Scientist: This site on an OB domain-containing protein from unclassified Acidobacteriota mixes exposed strand backbone, hydrophobic patches and charges of both signs. How does a nanobody satisfy them all?

The target: MELLETKQSATQTTIDIVGQVKNISTREVSGVTVYCDFQDAAGKSVRVVEGQLDTDPLAPNKISTFKISTRSSPEVKRFNVTFAQIFGGRLVTKDSRKP

The starting nanobody: QVQLVESGGGPVEAGGSLRLSCAASGRFFSNHPMAWFRQAPGKEREFLSVLIASVGIVSIADSVKGRFTMSRDPAKITVYLQMNGLKPEDTAVYYCAAKGRGGYHDLNEPDVYDDWGQGTQVTVSS

The predicted pose of the binder on its target:
């Protein structure tokens, strides 16, 4: 998988993460779970939200969007995104997001 | 069909430590999130920790961060909650839970977990 972009937006009550991921393998992937790991300033996980790709199954070389939403809270300072399949475990992810 | 059995609870003096275990039986493997919750008398169930072995994430509630840690047996059937610096307010029934449903879920919420153990009592005396 290749993580192309994430955008965070926030209201007083909600944090939204919207992103794009590409299947850079030669096989179709199905049942992809998105884990958004919300972290404090020290990088310690304080909340995990799971979601799904908007496109399932995802064919080789195709891009899917995903969206994760959670409550705003003062301890959340960072996030990281990972992908797994329910029966296949972690999906190796290339991070191609711009600094 | 997953059965979860907690153990390791009991009485302990303030400042003491306990290690809780949750043994899973049946067809349970590490791809599913496993969590610890507790419920004190008259209160709602409180999230403590979740481990998602498939992606290597351990999340711990801010209220117990620095005192509680969650780990897993490398053999993949038992999870632990190490509790240090125990206080009387930690007195509760401690529950292990496992999630089997896919979808869109906040893993800190108790209602997203499909399987629950019967609980183990922890009583912290002053």
């Amino acid at each position: 998988m290749e993580l192309l972009e994430t955008k965070q937006s926030a209201t007083q009550t909600t944090i939204d993460i919207v992103g794009q991921v590409k299947n850079i393998s030669t096989r179709e992937v199905s049942g992809v779970t998105v884990y958004c790991d919300f972290q404090d300033a020290a990088g310690k996980s304080v909340r995990v939200v799971e979601g799904q790709l908007d496109t399932d199954p995802l064919a080789p070389n195709k891009i899917s969007t995903f969206k994760i939403s959670t409550r705003s809270s003062p301890e959340v300072k960072r996030f990281n995104v990972t992908f797994a399949q329910i029966f296949g475990g972690r999906l190796v992810t290339k991070d191609s997001r711009k600094p | 069909q997953v059965q979860l059995v907690e153990s390791g609870g009991g009485p302990v003096e303030a400042g003491g430590s306990l290690r809780l275990s949750c043994a899973a039986s049946g067809r349970f493997f590490s791809n599913h999130p496993m969590a610890w919750f507790r419920q004190a008398p008259g209160k709602e169930r409180e999230f403590l920790s979740v481990l998602i072995a498939s992606v290597g994430i351990v999340s711990i509630a801010d209220s117990v961060k620095g005192r509680f840690t969650m780990s897993r047996d490398p053999a993949k059937i038992t999870v632990y909650l190490q509790m240090n610096g125990l206080k009387p307010e930690d007195t509760a029934v401690y529950y292990c839970a496992a999630k089997g449903r896919g979808g869109y879920h906040d893993l800190n919420e108790p209602d997203v977990y499909d399987d629950w153990g019967q609980g183990t009592q922890v009583t912290v005396s002053s």

Colleague: Structures and binding outcomes here are all computed, not measured. Numbering is sequential along each chain. Mutations are always in the binder, and each candidate is compared with its parent, the best design so far.

Scientist: In CDR2, Val55 rests on target Tyr35, Thr82 and Arg90; in CDR3, Gly103 grazes target Glu50, Gly51 and Gln52. What is the expected outcome of Val55 to Asp with Gly103 to Ser?

Colleague: Probably greatly diminished binding, so the parent stays. No reliable pose emerges. Burying a carboxylate could be costly, but either mutation may be responsible.

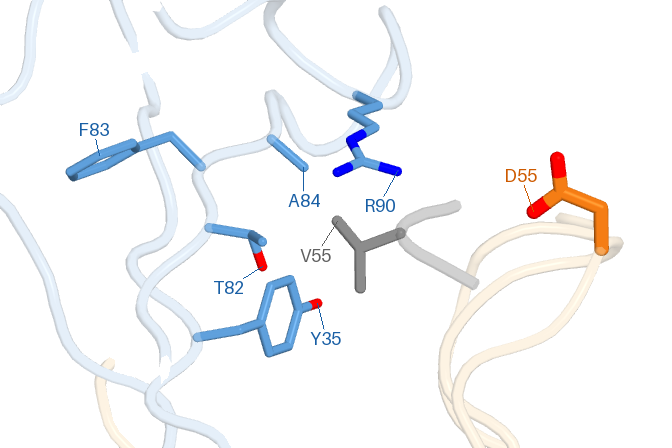
Val55 to Asp, overlaid on the parent's pose near target Tyr35, Thr82 and Arg90, with the old side chain gray, the new orange and target residues blue. Only one of the repeated predictions is pictured each time, with dashes for its possible hydrogen bonds; only those that persist from model to model count as bonds in the text.

Scientist: His105 hydrogen-bonds to target Glu50's backbone and side chain, while Val112 has no steady partner. His105 to Tyr with Val112 to Ile: good idea or bad?

Colleague: Good idea; predicted affinity rises, and this becomes the parent. Tyr105 keeps the backbone pairing, and Ile112 stays out of contact. Binder Gly103 now bonds to Glu50 and Tyr104 to target Gln52, suggesting a better-seated loop, though neither mutation is isolated.

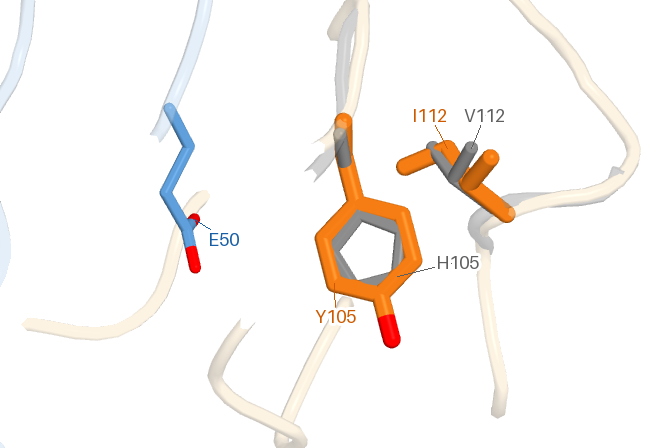
His105 to Tyr and Val112 to Ile, with target Glu50.

Scientist: Gly102 only brushes target Glu50 and Gln52. Is binding gained or reduced with Gly102 to Arg?

Colleague: Gained, in the prediction, and Arg102 is carried forward. It lies against target Gly31, hydrogen-bonds to Val32's backbone and forms a salt bridge with Asp56. Its length apparently reaches partners glycine cannot.

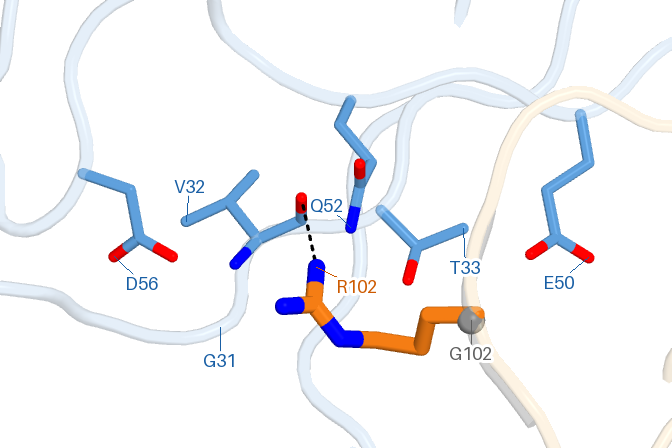
Gly102 to Arg, with target Gly31, Val32 and Asp56.

Scientist: Gly103 and Tyr105 both bond to target Glu50 through their backbones, and Tyr105 also leans on it. Is Gly103 to Phe with Tyr105 to Asn likely to be harmful?

Colleague: Yes, likely harmful; the parent stays. Asn105 keeps the pairing but not the packing, Phe103 loses its bond, and binder Tyr104 loses its bond to target Gln52. Bulk at 103 may displace the loop.

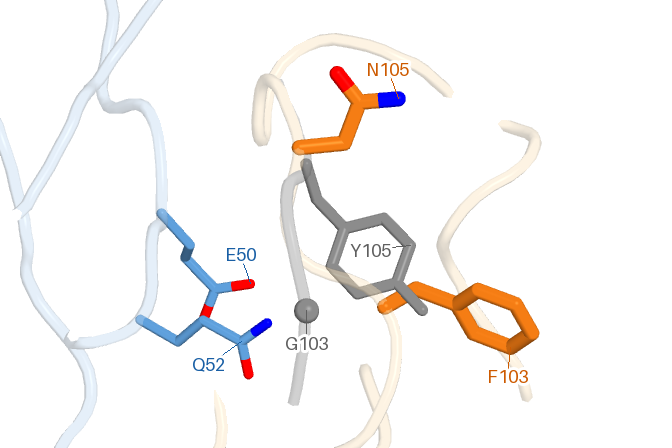
Gly103 to Phe and Tyr105 to Asn, with target Glu50 and Gln52.

Scientist: In CDR1, Asn31 touches target Ile86 and hydrogen-bonds to its backbone. What should we expect from Asn31 to Ser?

Colleague: Probably unchanged binding, and Asn31 stays. Serine makes both contacts too, so either small polar group seems adequate.

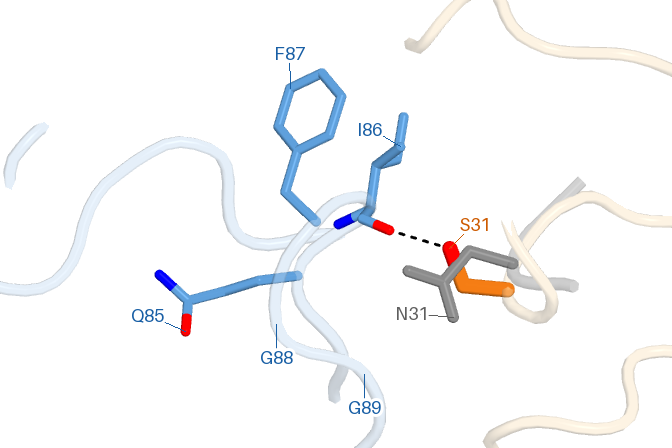
Asn31 to Ser, beside target Ile86 and Phe87.

Scientist: His32 touches target Ile86. Tyr104 covers target Gly51 and Gln52, bonding to the latter's backbone. Leu107 sits on target Tyr35 and Val48, pairing backbones with Val48. Are His32 to Arg, Tyr104 to Phe and Leu107 to Tyr a good idea?

Colleague: Bad idea; predicted binding drops, and none is kept. Arg32 has no steady partner, and Phe104 loses Gln52, plausibly for want of a hydroxyl. Tyr107 adds a bond to target Glu50, but the set still loses.

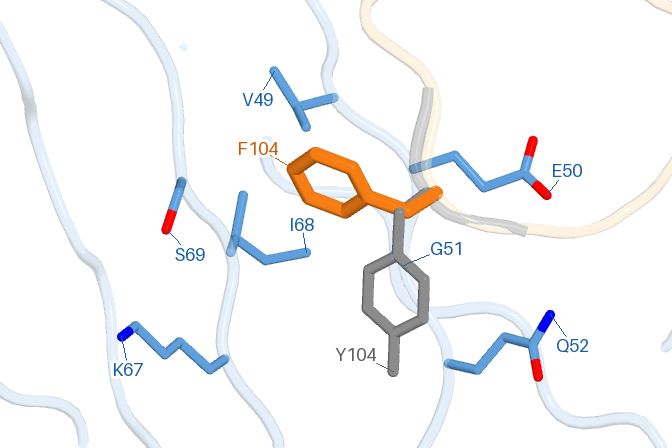
Tyr104 to Phe, with target Gly51 and Gln52.

Scientist: Asn31 holds target Ile86, while Tyr104, Tyr105 and Leu107 line the target strand from Val48 to Gln52. Is binding gained or reduced with Asn31 to Thr, Tyr104 to Arg, Tyr105 to Asn and Leu107 to Ile?

Colleague: Sharply reduced, by prediction; the parent stands. Arg104 trades its strand contacts for a salt bridge to target Asp54, and Asn105 adds a bond to Glu50. Thr31 loses its bond, and Ile107 leaves target Tyr35. New polar links seemingly cannot replace the lost fit.

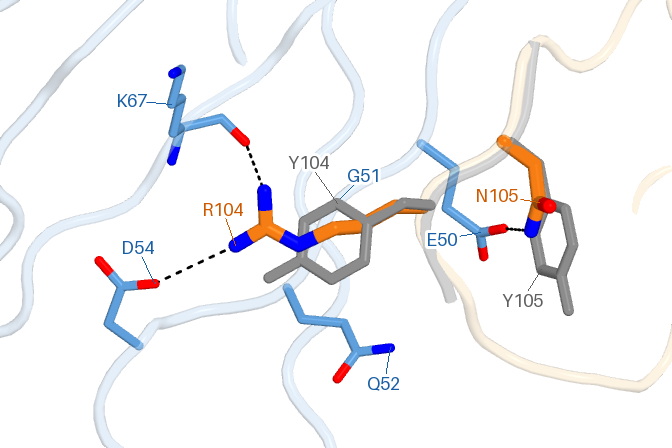
Tyr104 to Arg and Tyr105 to Asn, with target Glu50, Gln52 and Asp54.

Scientist: Gly100 skims target Ile86, Gly103 bonds to Glu50, and Leu107 covers Tyr35 and Val48. Would Gly100 to Asn, Gly103 to Ser and Leu107 to Tyr do harm?

Colleague: Yes, likely harmful, so they are dropped. Asn100 grazes target Phe87, Ser103 keeps the backbone bond, and Tyr107 again reaches Glu50. Binder Asn31 loses its bond to Ile86 and Arg102 leaves target Gly31, hinting that the loops shift.

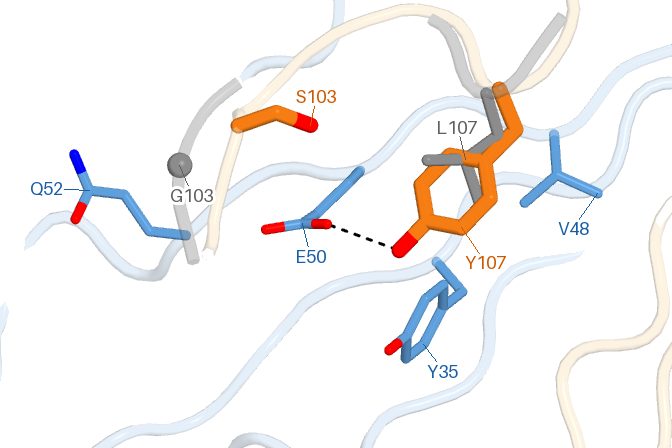
Leu107 to Tyr and Gly103 to Ser, with target Tyr35, Val48 and Glu50.

Scientist: Phe29 contacts target Phe87 and Ile57 contacts Asp37, while Ser59 bonds to target Ser45 and Gly103 to Glu50. What is expected of Phe29 to Leu, Ile57 to Arg, Ser59 to Thr and Gly103 to His?

Colleague: Probably much weaker binding; the parent remains. Without a trustworthy pose, contacts cannot explain it, though Gly103 is again replaced.

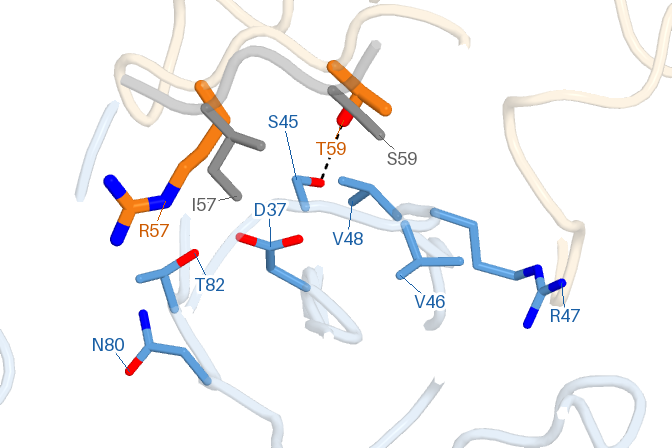
Ser59 to Thr and Ile57 to Arg, with target Asp37, Ser45 and Val48.

Scientist: Asn31 bonds to target Ile86, Ile57 touches Asp37, and Asp106 forms a salt bridge with Arg47. Asn31 to Phe, Ile57 to Val and Asp106 to Glu: good or bad?

Colleague: Bad; modelled binding falls, and the parent stays. Phe31 spreads over target Ile86, Phe87 and Gly89 without the hydrogen bond, and Val57 loses contact. Glu106 bridges target Arg47 and Arg71, but binder Glu109 loses Arg71, so that may be merely an exchange.

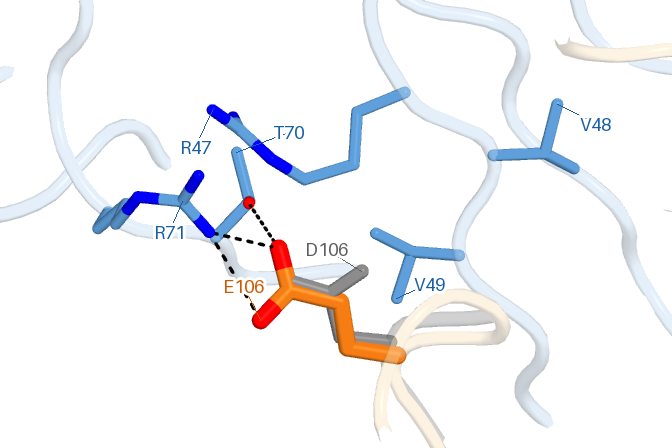
Asp106 to Glu, with target Arg47, Thr70 and Arg71.

Scientist: Gly103 bonds to target Glu50 through its backbone. Is binding gained or reduced with Gly103 to Ala alone?

Colleague: Reduced, the prediction says, so glycine stays. Ala103 has no steady contact, and its neighbours suffer: Arg102 leaves target Gly31, and Tyr104 loses its bond to Gln52. The loop probably needs glycine's compactness or backbone freedom, consistent with every replacement so far.

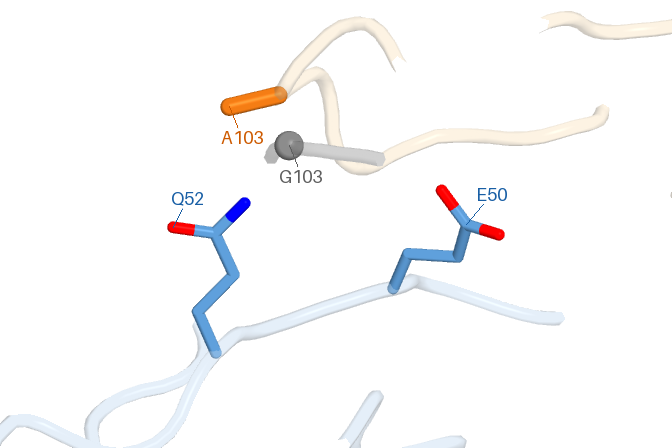
Gly103 to Ala, with target Glu50 and Gln52.

Scientist: Ile52 lies on target Tyr35 and Val48; Ser59 bonds to Ser45, and Gly103 to Glu50. Are Ile52 to Thr, Ser59 to Ile and Gly103 to Leu likely to hurt?

Colleague: Yes, likely very harmful, and none is kept. No dependable pose results. Losing Gly103 may contribute, but the other two also alter interface chemistry.

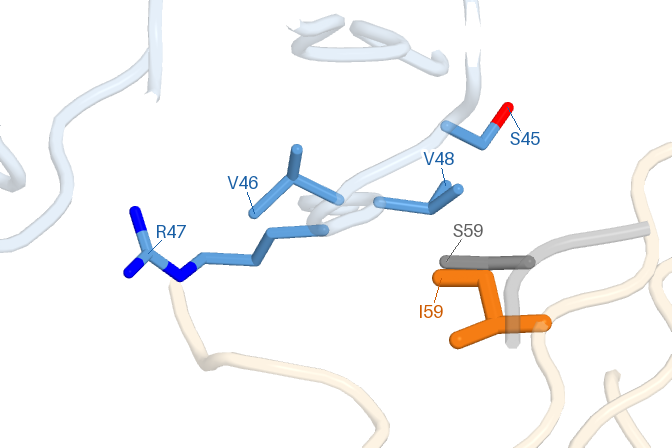
Ser59 to Ile, with target Ser45 through Val48.

Scientist: Ser59 bonds to target Ser45, Arg102 engages Gly31, Val32 and Asp56, and Tyr105 lies along Glu50. What is the outlook for Ser59 to Ile, Arg102 to His and Tyr105 to Lys?

Colleague: Probably greatly diminished binding; the parent holds. Ile59 swaps hydrogen bonds for packing, His102 finds no steady partner, and Lys105 pairs backbones with Glu50 without forming a salt bridge. Losing arginine's reach plausibly contributes.

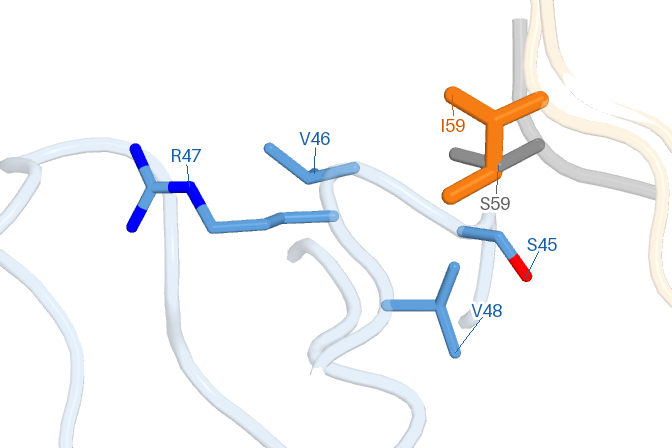
Ser59 to Ile, beside target Ser45, Val46, Arg47 and Val48.

Scientist: Phe29 meets target Phe87, Asn31 bonds to Ile86, and Val58 grazes Ser45. Asn108 bonds to target Val46's backbone and touches Arg47. Are Phe29 to Ser, Asn31 to Ser, Val58 to Thr and Asn108 to Ser a good idea?

Colleague: Good idea; computed affinity rises, giving a new parent. Ser29 bonds to target Ile86's backbone, and Ser31 to Tyr35 and Gln85's backbone, while binder Arg27 and His32 take over Phe87. Thr58 still grazes Ser45, and Ser108 loses contact. CDR1 seems to resettle, but Ser31 alone was neutral earlier, so no single mutation earns the credit.

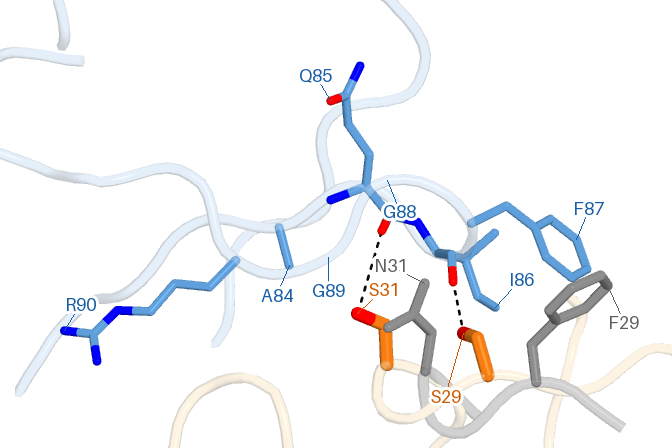
Asn31 to Ser and Phe29 to Ser, with target Gln85, Ile86 and Phe87.

Scientist: Gly100 hardly contacts target Ile86. Is binding gained or reduced with Gly100 to Thr?

Colleague: Neither; it is predicted to be about the same, and the parent stays. Threonine also just skims Ile86, so this glycine apparently has room to spare.

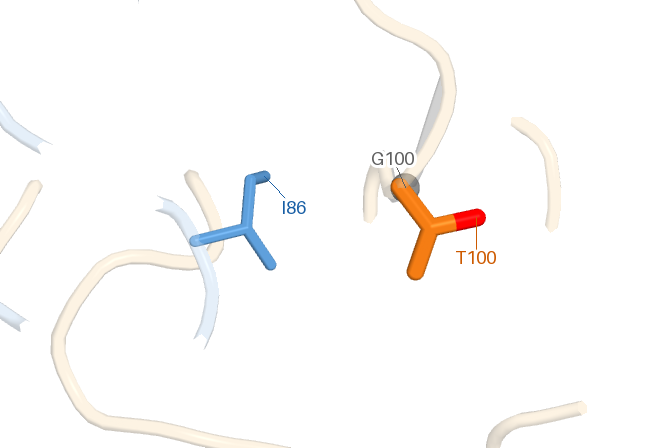
Gly100 to Thr, with target Ile86.

Scientist: Ile52 now rests on target Tyr35. Is Ile52 to Asn likely to be harmful?

Colleague: Yes, likely very harmful; isoleucine stays. Asn52 hydrogen-bonds to Tyr35, but that seems poor payment for losing nonpolar cover over the ring. The earlier candidate with Thr52 fits this reading.

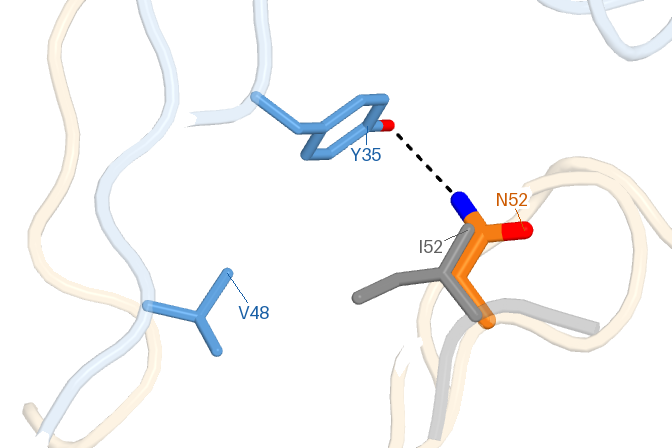
Ile52 to Asn, with target Tyr35 and Val48.

Scientist: Ser31 bonds to target Tyr35 and Gln85; Ile57 contacts Tyr35, Asp37 and Val48; Gly100 skims Ile86; Tyr105 lies along Glu50. What should come of Ser31 to Asn, Ile57 to Arg, Gly100 to Ile and Tyr105 to Ile?

Colleague: Probably far weaker binding, leaving the parent in place. No convincing pose appears, as in the other candidate with Arg57. A charge may suit that largely hydrophobic patch poorly, but it is never tested alone.

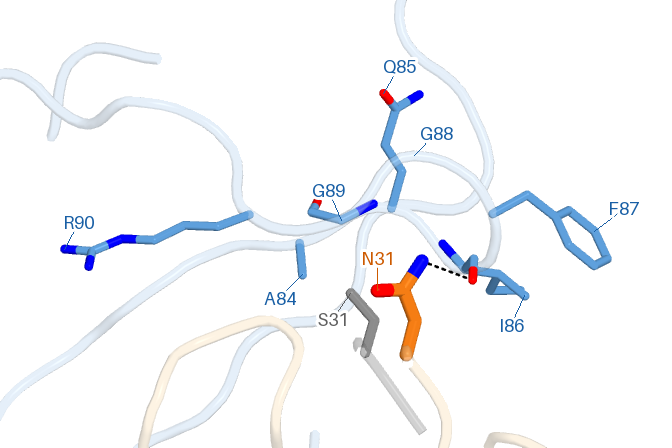
Ser31 to Asn, with target Ala84 through Arg90.

Scientist: Leu107 covers target Tyr35 and Val48, pairing backbones with the latter. Leu107 to Ile: good idea or bad?

Colleague: Bad idea; predicted binding drops, so leucine stays. Ile107 keeps the pairing but touches target Glu50 in place of Tyr35, and binder Ser31 loses its Tyr35 bond. Branching nearer the backbone probably fits less well.

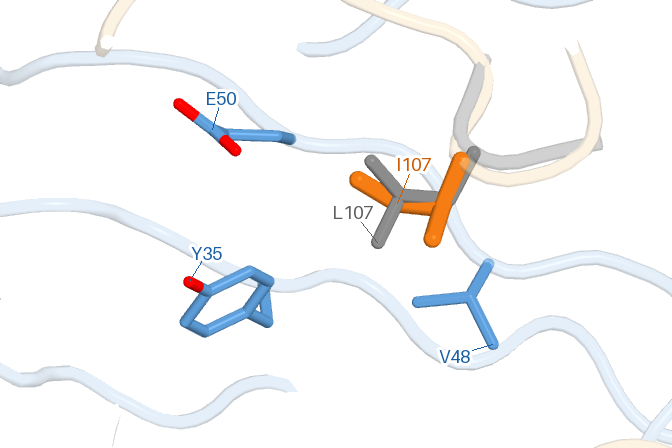
Leu107 to Ile, with target Tyr35, Val48 and Glu50.

Scientist: Ser31 bonds to target Tyr35 and Gln85 and touches Ile86, Lys99 forms a salt bridge with Glu50, and Gly100 skims Ile86. Is binding gained or reduced with Ser31 to Asp, Lys99 to Leu and Gly100 to Thr?

Colleague: Gained, by prediction, and all three are kept. Asp31 still touches Ile86 and bonds to the backbone of target Phe87, Gly88 and Gly89, plausibly accepting their amide hydrogens. Leu99 gives up the salt bridge, and Thr100 has no steady contact. Thr100 alone was neutral, which points toward the other two without separating them.

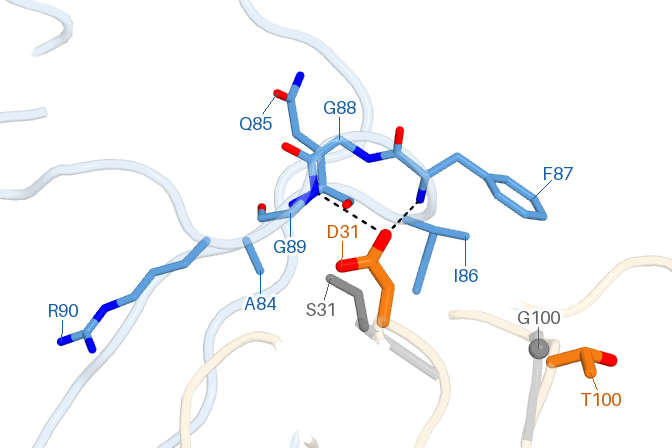
Ser31 to Asp and Gly100 to Thr, with target Ile86 through Gly89.

Scientist: Which design is best overall?

Colleague: That last candidate, predicted to bind far better than the start, with a confidently modelled interface: QVQLVESGGGPVEAGGSLRLSCAASGRFSSDHPMAWFRQAPGKEREFLSVLIASVGITSIADSVKGRFTMSRDPAKITVYLQMNGLKPEDTAVYYCAALTRRGYYDLSEPDIYDDWGQGTQVTVSS

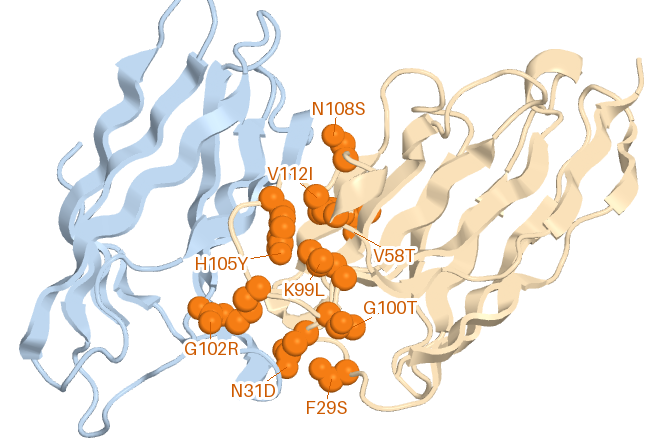
The final complex, target pale blue and binder pale orange, with side chains differing from the start as orange spheres.

Scientist: So what does this target want?

Colleague: The predictions favor CDR3 running along the target strand from Val48 to Gln52, with backbone bonds from binder Gly103, Tyr105 and Leu107, and Tyr104 reaching Gln52. They favor a long Arg102 reaching target Gly31 and Val32, and nonpolar cover for target Tyr35 from Ile52, Val55, Ile57 and Leu107. Small polar residues suit binder 31, beside the target's Ile86 turn, and binder 59, beside target Ser45. Acidic Asp106 and Glu109 complement target Arg47 and Arg71.

They disfavor any side chain tried at 103, a polar residue at 52 and isoleucine at 107, and, less certainly, charges at 55 or 57. An added hydrogen bond or salt bridge seldom appears to compensate for a poorer fit.